Designing a minibinder for an Actinomycetes pyridoxamine 5'-phosphate oxidase family protein

Target sequence: MATWTMKQLAAKMRGLDMAMLSTHTSRGHIASRPMSNNGEVDYDGSSHYFTWAESRMAKDIERDAKVSIEFQHGTGGDFLFVQVQGTAQLLTSKNAMKDHWHAELDRWFTDGLDTEGLVMIRVDASRISYWSADGDGQITP

Starting binder sequence: MSRRNFRLIREAFDTKEAMRDYLLSLAYNGGDKPNTTVRRDANGRFRYIDEDAEIIKEIFLASDEAAQ

In silico complex, binder last:
């Protein structure tokens, strides 16, 4: 099977709701937590998450911007595993945040974009690995 | 060199929505505490590990366990 294009990967990833975001801790370990995909439908090599500037994950990223994101989907013979190796940025621009805000986030951030200490995490993929019922491969976006 | 014994707690959920809400709360409510992490095991179950409290929570859909 030929290696997937980014468009083919995005088609396989449609409807994924959560991802695992992994960061490097101050003690040299890896911390991971589930994060919402914010209703983003077509993966294009960038992921966007929201948190507080004082959160552990934001502090980890300030110390070491290298992160990973893991997606898992499927049952039985229709499975998909995706791992993204990427670099994270912390962004505070309200204009940038508007492009990626989803109403579901109001549940966690009740003041929305006006939330004190709100930051957006942008992760740009440098290498994407996938395993599926149709085969496995890697993409350098 | 001391050996630590973690207490295992099982958190079974009746619906995907309830489990999803709980999982997201681990990052959003309380601000992603130091010395904690969430991992997926080989069976796709989530494990929340808190080193300070010395607990491991297994987080899963009740229907997945009953189907084994």

Binding was never measured: every structure and outcome here comes from a structure prediction model.

Trial 1. What does the binder loop mutation P34->E do? Result: It ranks far lower, and the starting design remains the reference. The proline only grazes target R56, yet the variant has no reliable docked position. Glutamate adds charge and frees the backbone, but so slight a contact does not explain the loss.

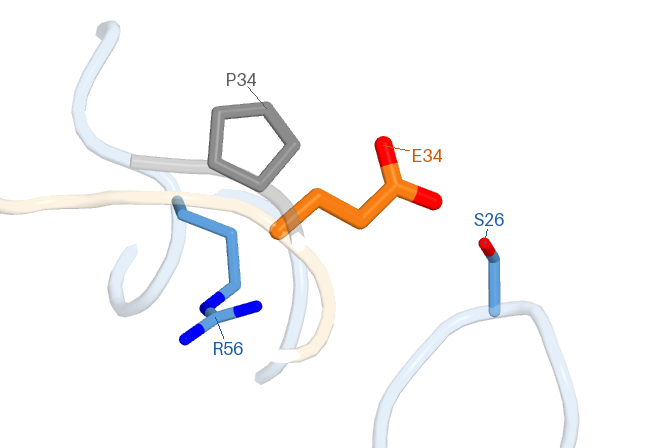
P34->E overlaid on the earlier pose near target S26 and R56, with the old side chain gray, the new one orange and target residues blue. Here and below, any dashes link polar atoms that lie close in one sampled model; the discussion ignores those that don't recur across predictions.

Trial 2. How does T36->S, in the binder's second strand, fare? Result: Predicted binding is greatly reduced. T36 hydrogen-bonds to target R56 through its backbone, which serine could also do, yet the model cannot place the variant with confidence. Threonine's stronger preference for strands may matter in this setting.

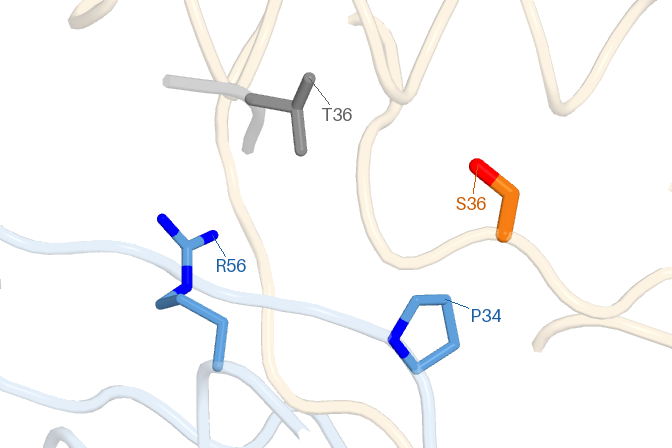
T36->S overlaid on the earlier pose, with target P34 and R56.

Trial 3. What follows from D32->V in the binder loop? Result: The variant ranks much lower. The aspartate forms salt bridges with target R33 and R56 and hydrogen-bonds to the backbone of M57. Valine's side chain can do neither, which probably explains why no dependable complex emerges.

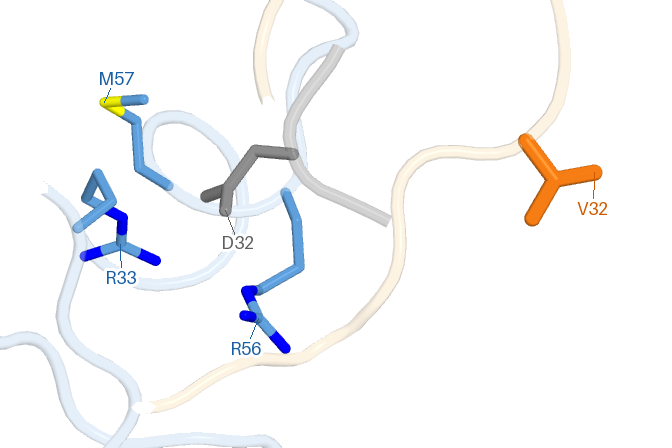
D32->V overlaid on the earlier pose, with target R33, R56 and M57.

Trial 4. What is the effect of T37->Q in the binder's second strand? Result: Predicted binding is sharply reduced, and docking becomes uncertain. T37 hydrogen-bonds to the backbone of target S32. Glutamine is also polar, but it may be too long and flexible to replace a short hydroxyl side chain.

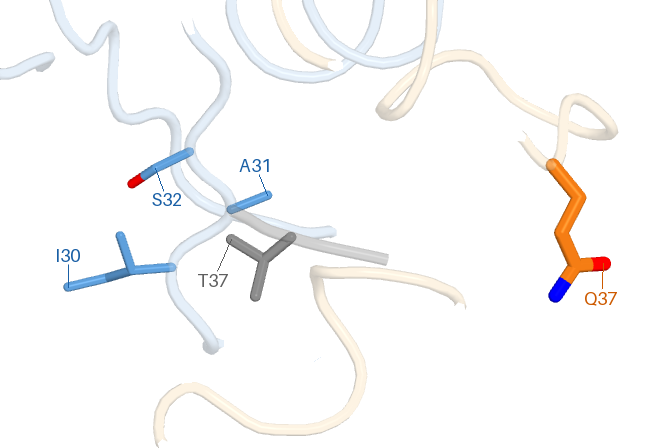
T37->Q overlaid on the earlier pose, with target I30, A31 and S32.

Trial 5. How does E54->G, in the binder's fourth strand, compare? Result: It ranks higher and becomes the reference. Neither residue makes lasting contact with the target. Elsewhere, binder R20 gains a hydrogen bond to the backbone of target D17, while binder F46 stops packing against target M20. The benefit appears indirect, and its cause is unclear.

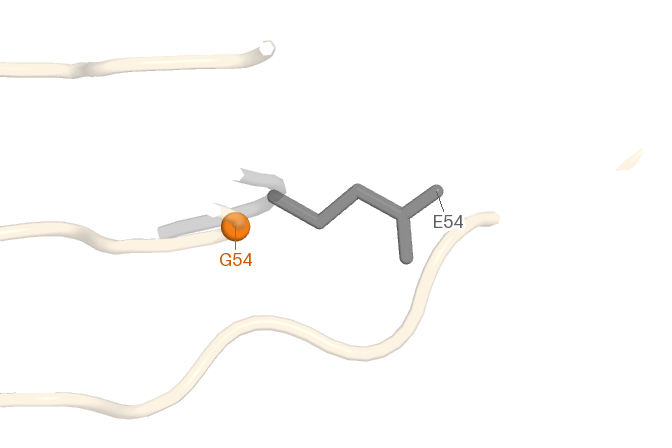
E54->G, with no target residue close enough to draw.

Trial 6. What happens with R20->L/L23->F/P34->S/F46->M, spanning the binder's first helix, loop and third strand? Result: The set ranks far below the reference, with no trustworthy pose. Leucine cannot keep R20's salt bridges to target D17 and E104, and phenylalanine may crowd the spot where L23 meets target M18 and P34. Binder P34 and F46 make only marginal contacts. No single mutation can be blamed.

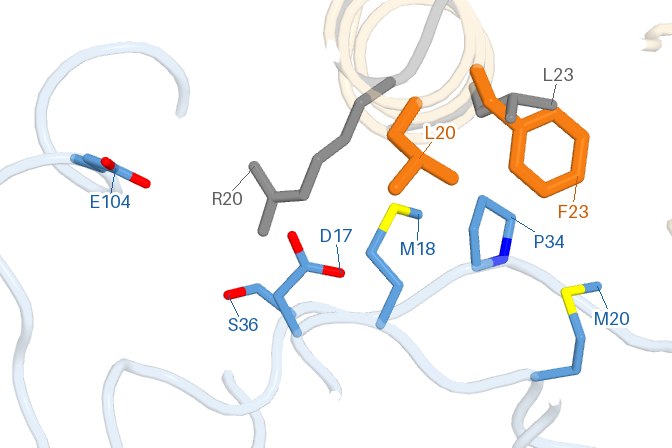
R20->L and L23->F, with target residues including D17, M18, P34 and E104.

Trial 7. What comes of R20->I/L24->R/Y28->W in the binder's first helix, together with T37->P? Result: Predicted binding is heavily reduced, and no convincing complex forms. L24 and Y28 cover a largely hydrophobic target patch that includes M35 and W108. Arginine brings charge there, and tryptophan lacks the hydroxyl with which Y28 can bond to the backbone of target S36. R20's charge and T37's hydroxyl also go, so several causes are plausible.

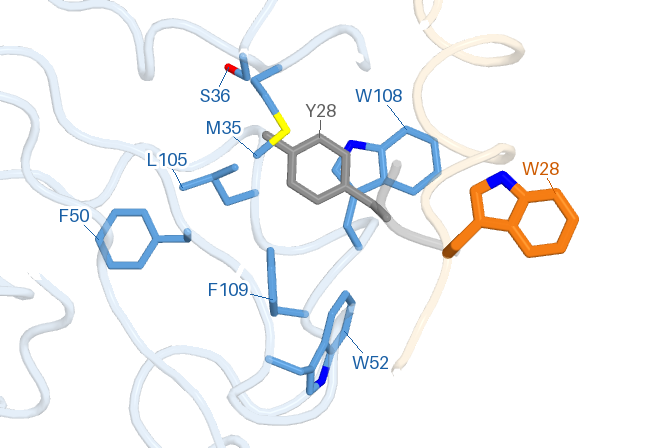
Y28->W overlaid on the earlier pose, with target residues including M35, S36, W108 and F109.

Trial 8. How does the binder respond to D32->Y? Result: It ranks much lower and lacks a reliable pose. In the reference, D32 pairs with target R33 and hydrogen-bonds to the backbone of R56 and M57. Tyrosine offers a hydroxyl, but its bulky, neutral ring seems a poor substitute for a compact carboxylate.

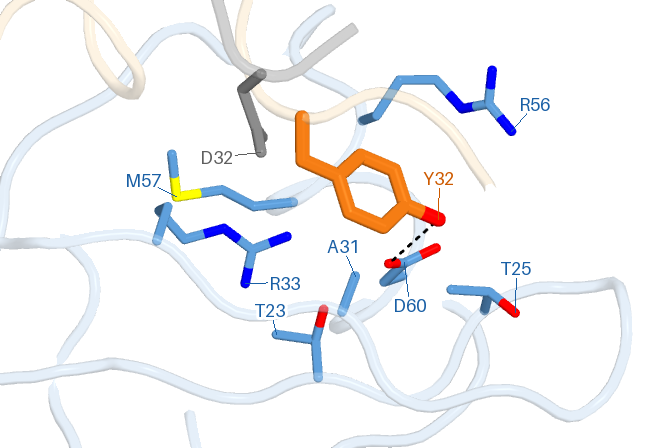
D32->Y, with target residues including R33, R56 and M57.

Trial 9. What does A18->E/G31->E/K33->Y/T36->A do across the binder's first helix, loop and second strand? Result: Predicted binding is greatly reduced. Positions 18 and 31 have no stable target contact before or after. K33's backbone hydrogen bond to target R56 disappears, and Y33 and A36 only brush the target. Binder Y28 loses its hold on target M35 and S36, and R20 trades its hydrogen bond to target D17 for one to S36. A new salt bridge from binder D52 to target R27 apparently cannot compensate.

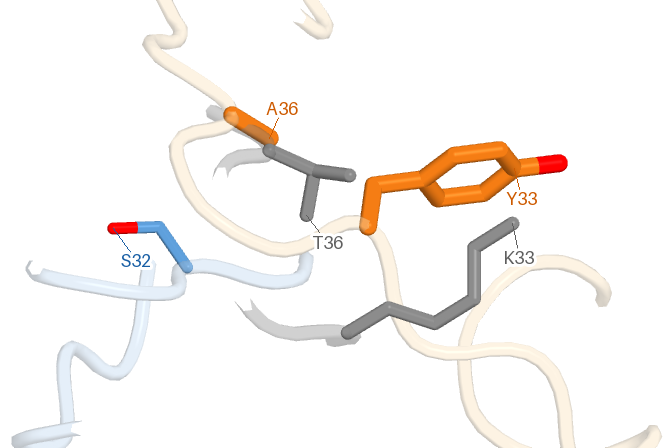
T36->A and K33->Y near target S32, with the old binder overlaid on the new pose.

Trial 10. What is the outcome of F46->V in the binder's third strand? Result: It ranks far lower, and its placement is uncertain. F46 makes only glancing contact with target M18 and M20, too little to explain this. The large ring may instead support the binder's own fold.

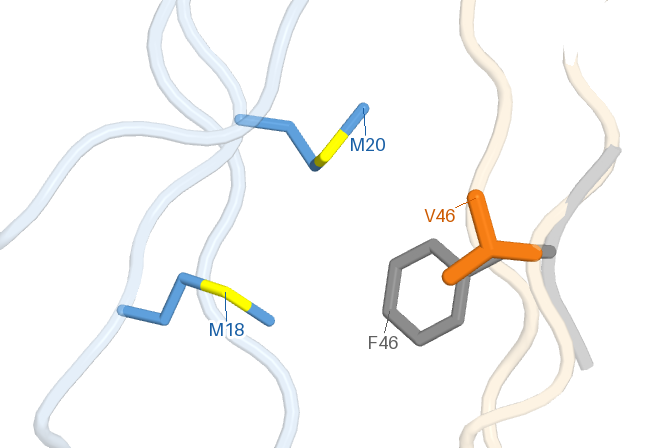
F46->V overlaid on the earlier pose, with target M18 and M20.

Trial 11. How does D32->W fare in the binder loop? Result: Predicted binding is strongly reduced. Tryptophan rests against target S55, giving up the salt bridge to R33 and the hydrogen bonds to R56 and M57. Binder R20 and Y28 also lose their bonds to the target backbone. As with valine and tyrosine, nonpolar surface does not seem to replace the aspartate's polar network.

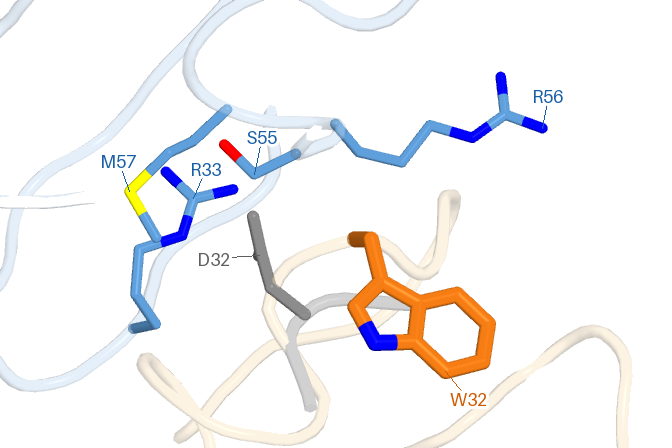
D32->W, with target R33, S55, R56 and M57.

Trial 12. What follows from D41->K in the binder's second strand? Result: Predicted binding is improved, and this variant, which retains G54, is the new reference. D41 skims target Q72, whereas lysine has no persistent target contact. Binder D32 gains a backbone-to-backbone hydrogen bond with target R56, so the charge reversal may act indirectly.

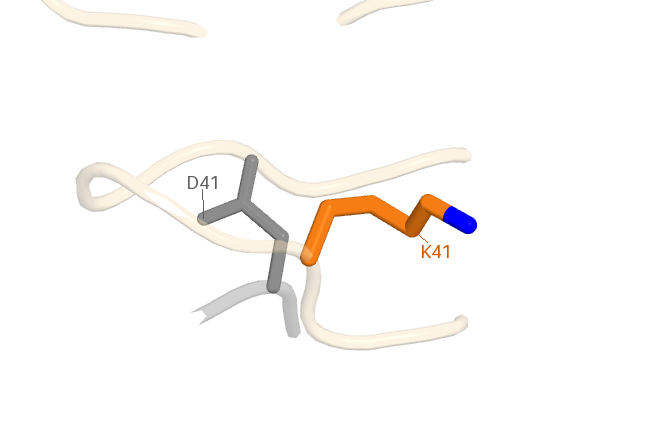
D41->K, with no target residue near enough to show.

Trial 13. What happens with A27->G/D32->L/V38->M/R39->Q, running from the binder's first helix into its second strand? Result: The combination ranks much lower, without a credible pose. Glycine removes the methyl group that meets target R33, and leucine removes D32's charge. Methionine may fit poorly where V38 nestles against target M20, R33 and P34. R39 has no regular target partner. Losing D32 could suffice, but the effects are not separated.

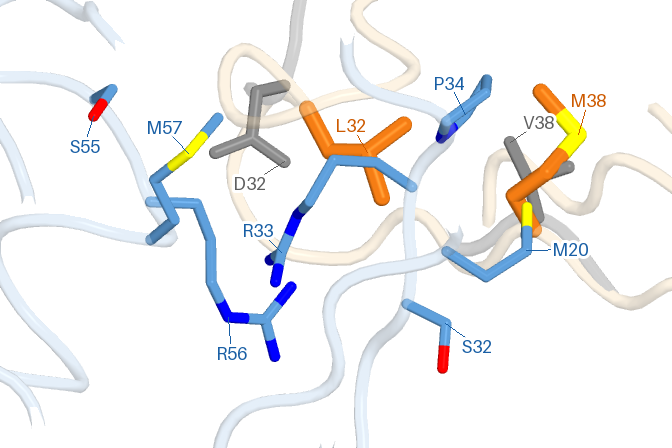
D32->L and V38->M overlaid on the earlier pose, with target residues including M20, R33, P34 and R56.

Trial 14. How does R20->E/N29->H/D32->S/P34->K, in the binder's first helix and loop, compare? Result: Predicted binding is severely reduced, and docking is unresolved. Glutamate puts a negative charge where R20 pairs with target D17, while serine gives up D32's salt bridge to target R33. Histidine alters N29's contact with target W108, and lysine adds positive charge near target R56. Mismatched charges are a likely, though unproven, cause.

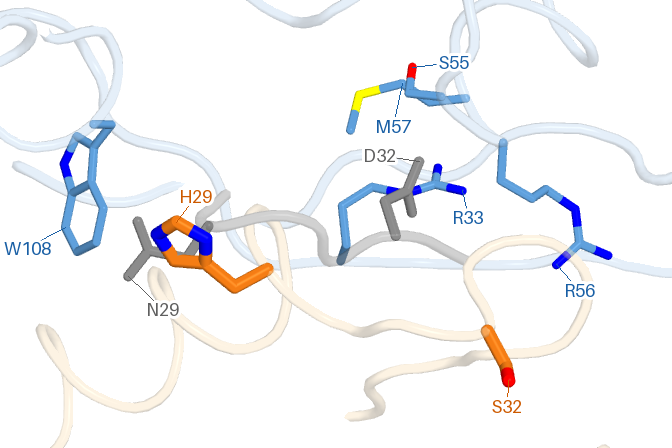
D32->S and N29->H overlaid on the earlier pose, with target residues including R33, R56 and W108.

Trial 15. What comes of L24->I/Y28->A/N35->R/V38->L, across the binder's first helix, loop and second strand? Result: It ranks far lower. The binder adopts a different pose, in which I24 keeps only target M18 and A28 touches target P34 and M35, so both lose W108. R35 and L38 make no sustained contact, and V38's backbone pairing with target S32 is gone. Side-chain shape probably matters here as well as hydrophobicity.

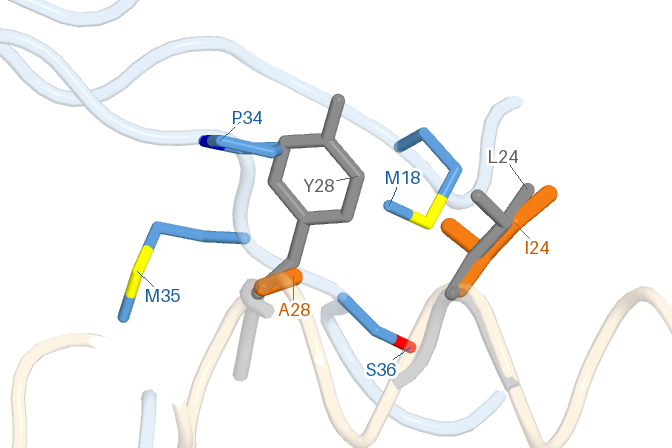
Y28->A and L24->I near target M18, P34, M35 and S36, with the old binder overlaid on the new pose.

Trial 16. What does N29->D/P34->E/N35->G/T36->S do in the binder's loop and second strand? Result: It ranks higher, and all four mutations join the reference. E34 hydrogen-bonds to target S26 despite lying near the like-charged D60, and binder S36 keeps the backbone bond to target R56. D29 loosens the contact with target W108, and G35 lightly meets target R27 and R56. Binder D32 exchanges its hydrogen bonds to R56's backbone for a salt bridge with that residue. Binder D52 pairs with target R27, while binder Y28 leaves target W52. P34->E and T36->S each rank far lower alone in the starting design, so context evidently matters. Glycine may let the loop adjust, but no mutation can be credited individually.

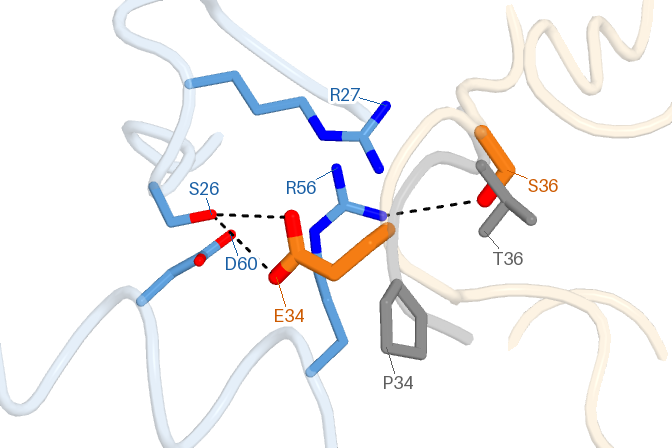
P34->E and T36->S, with target S26, R27, R56 and D60.

Trial 17. What is the effect of D29->N/D32->E/V38->L/R40->L in the binder's loop and second strand? Result: Predicted binding is greatly reduced, with no secure placement. Position 29, beside target W108, returns to asparagine. Glutamate preserves D32's charge but may overreach target R33 and R56. Leucine adds bulk at V38's site by target M20, and at position 40 cannot keep the hydrogen bond to target Q72. Their separate costs are unknown.

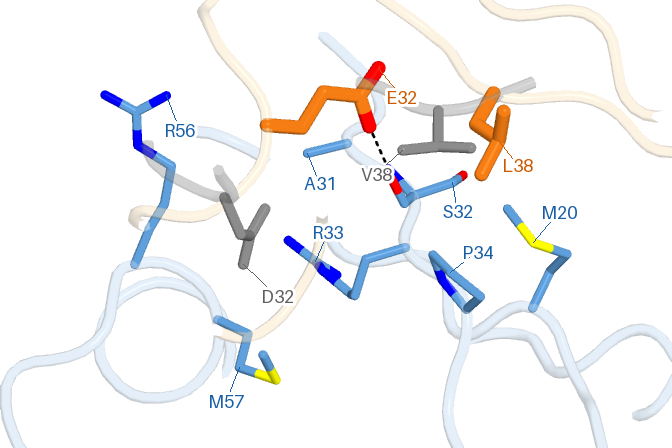
D32->E and V38->L, with target residues including M20, R33, P34 and R56.

The best design comes from trial 16 and carries N29->D/P34->E/N35->G/T36->S/D41->K/E54->G. It ranks far higher than the start, and its interface is predicted with confidence.

Final binder sequence: MSRRNFRLIREAFDTKEAMRDYLLSLAYDGGDKEGSTVRRKANGRFRYIDEDAGIIKEIFLASDEAAQ

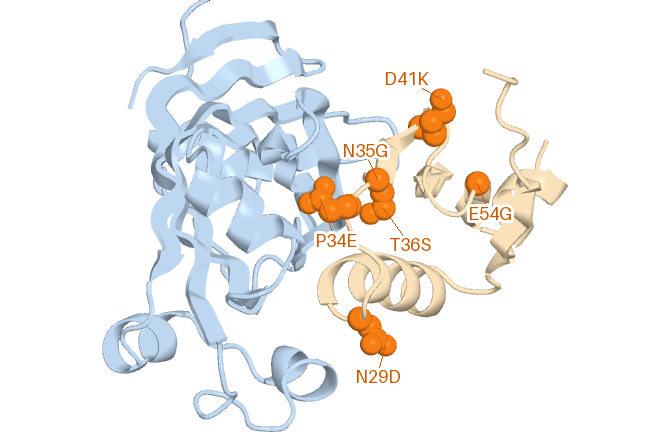
The final complex, with the target pale blue, the binder pale orange and side chains that differ from the start as orange spheres.

Against this target, the predictions favor a helix with hydrophobic L23 and L24 and aromatic Y28 covering the target patch formed by M18, P34, M35, W108 and F109. Beside them, positive binder R20 meets target D17 and E104, and negative binder D21 meets target R107. In the loop, they favor aspartate at 32, facing target R33 and R56. In the second strand, they favor short, polar T37 and compact V38 against target S32, with R40 reaching target Q72. Support for the helix residues, V38 and R40 comes only from contacts and combined mutations.

The predictions argue against replacing binder D32, lengthening T37 to glutamine or shrinking F46 to valine. They favor G54 and K41, although neither holds the target directly, and favor E34 and S36 only as tested together with D29 and G35 on that background.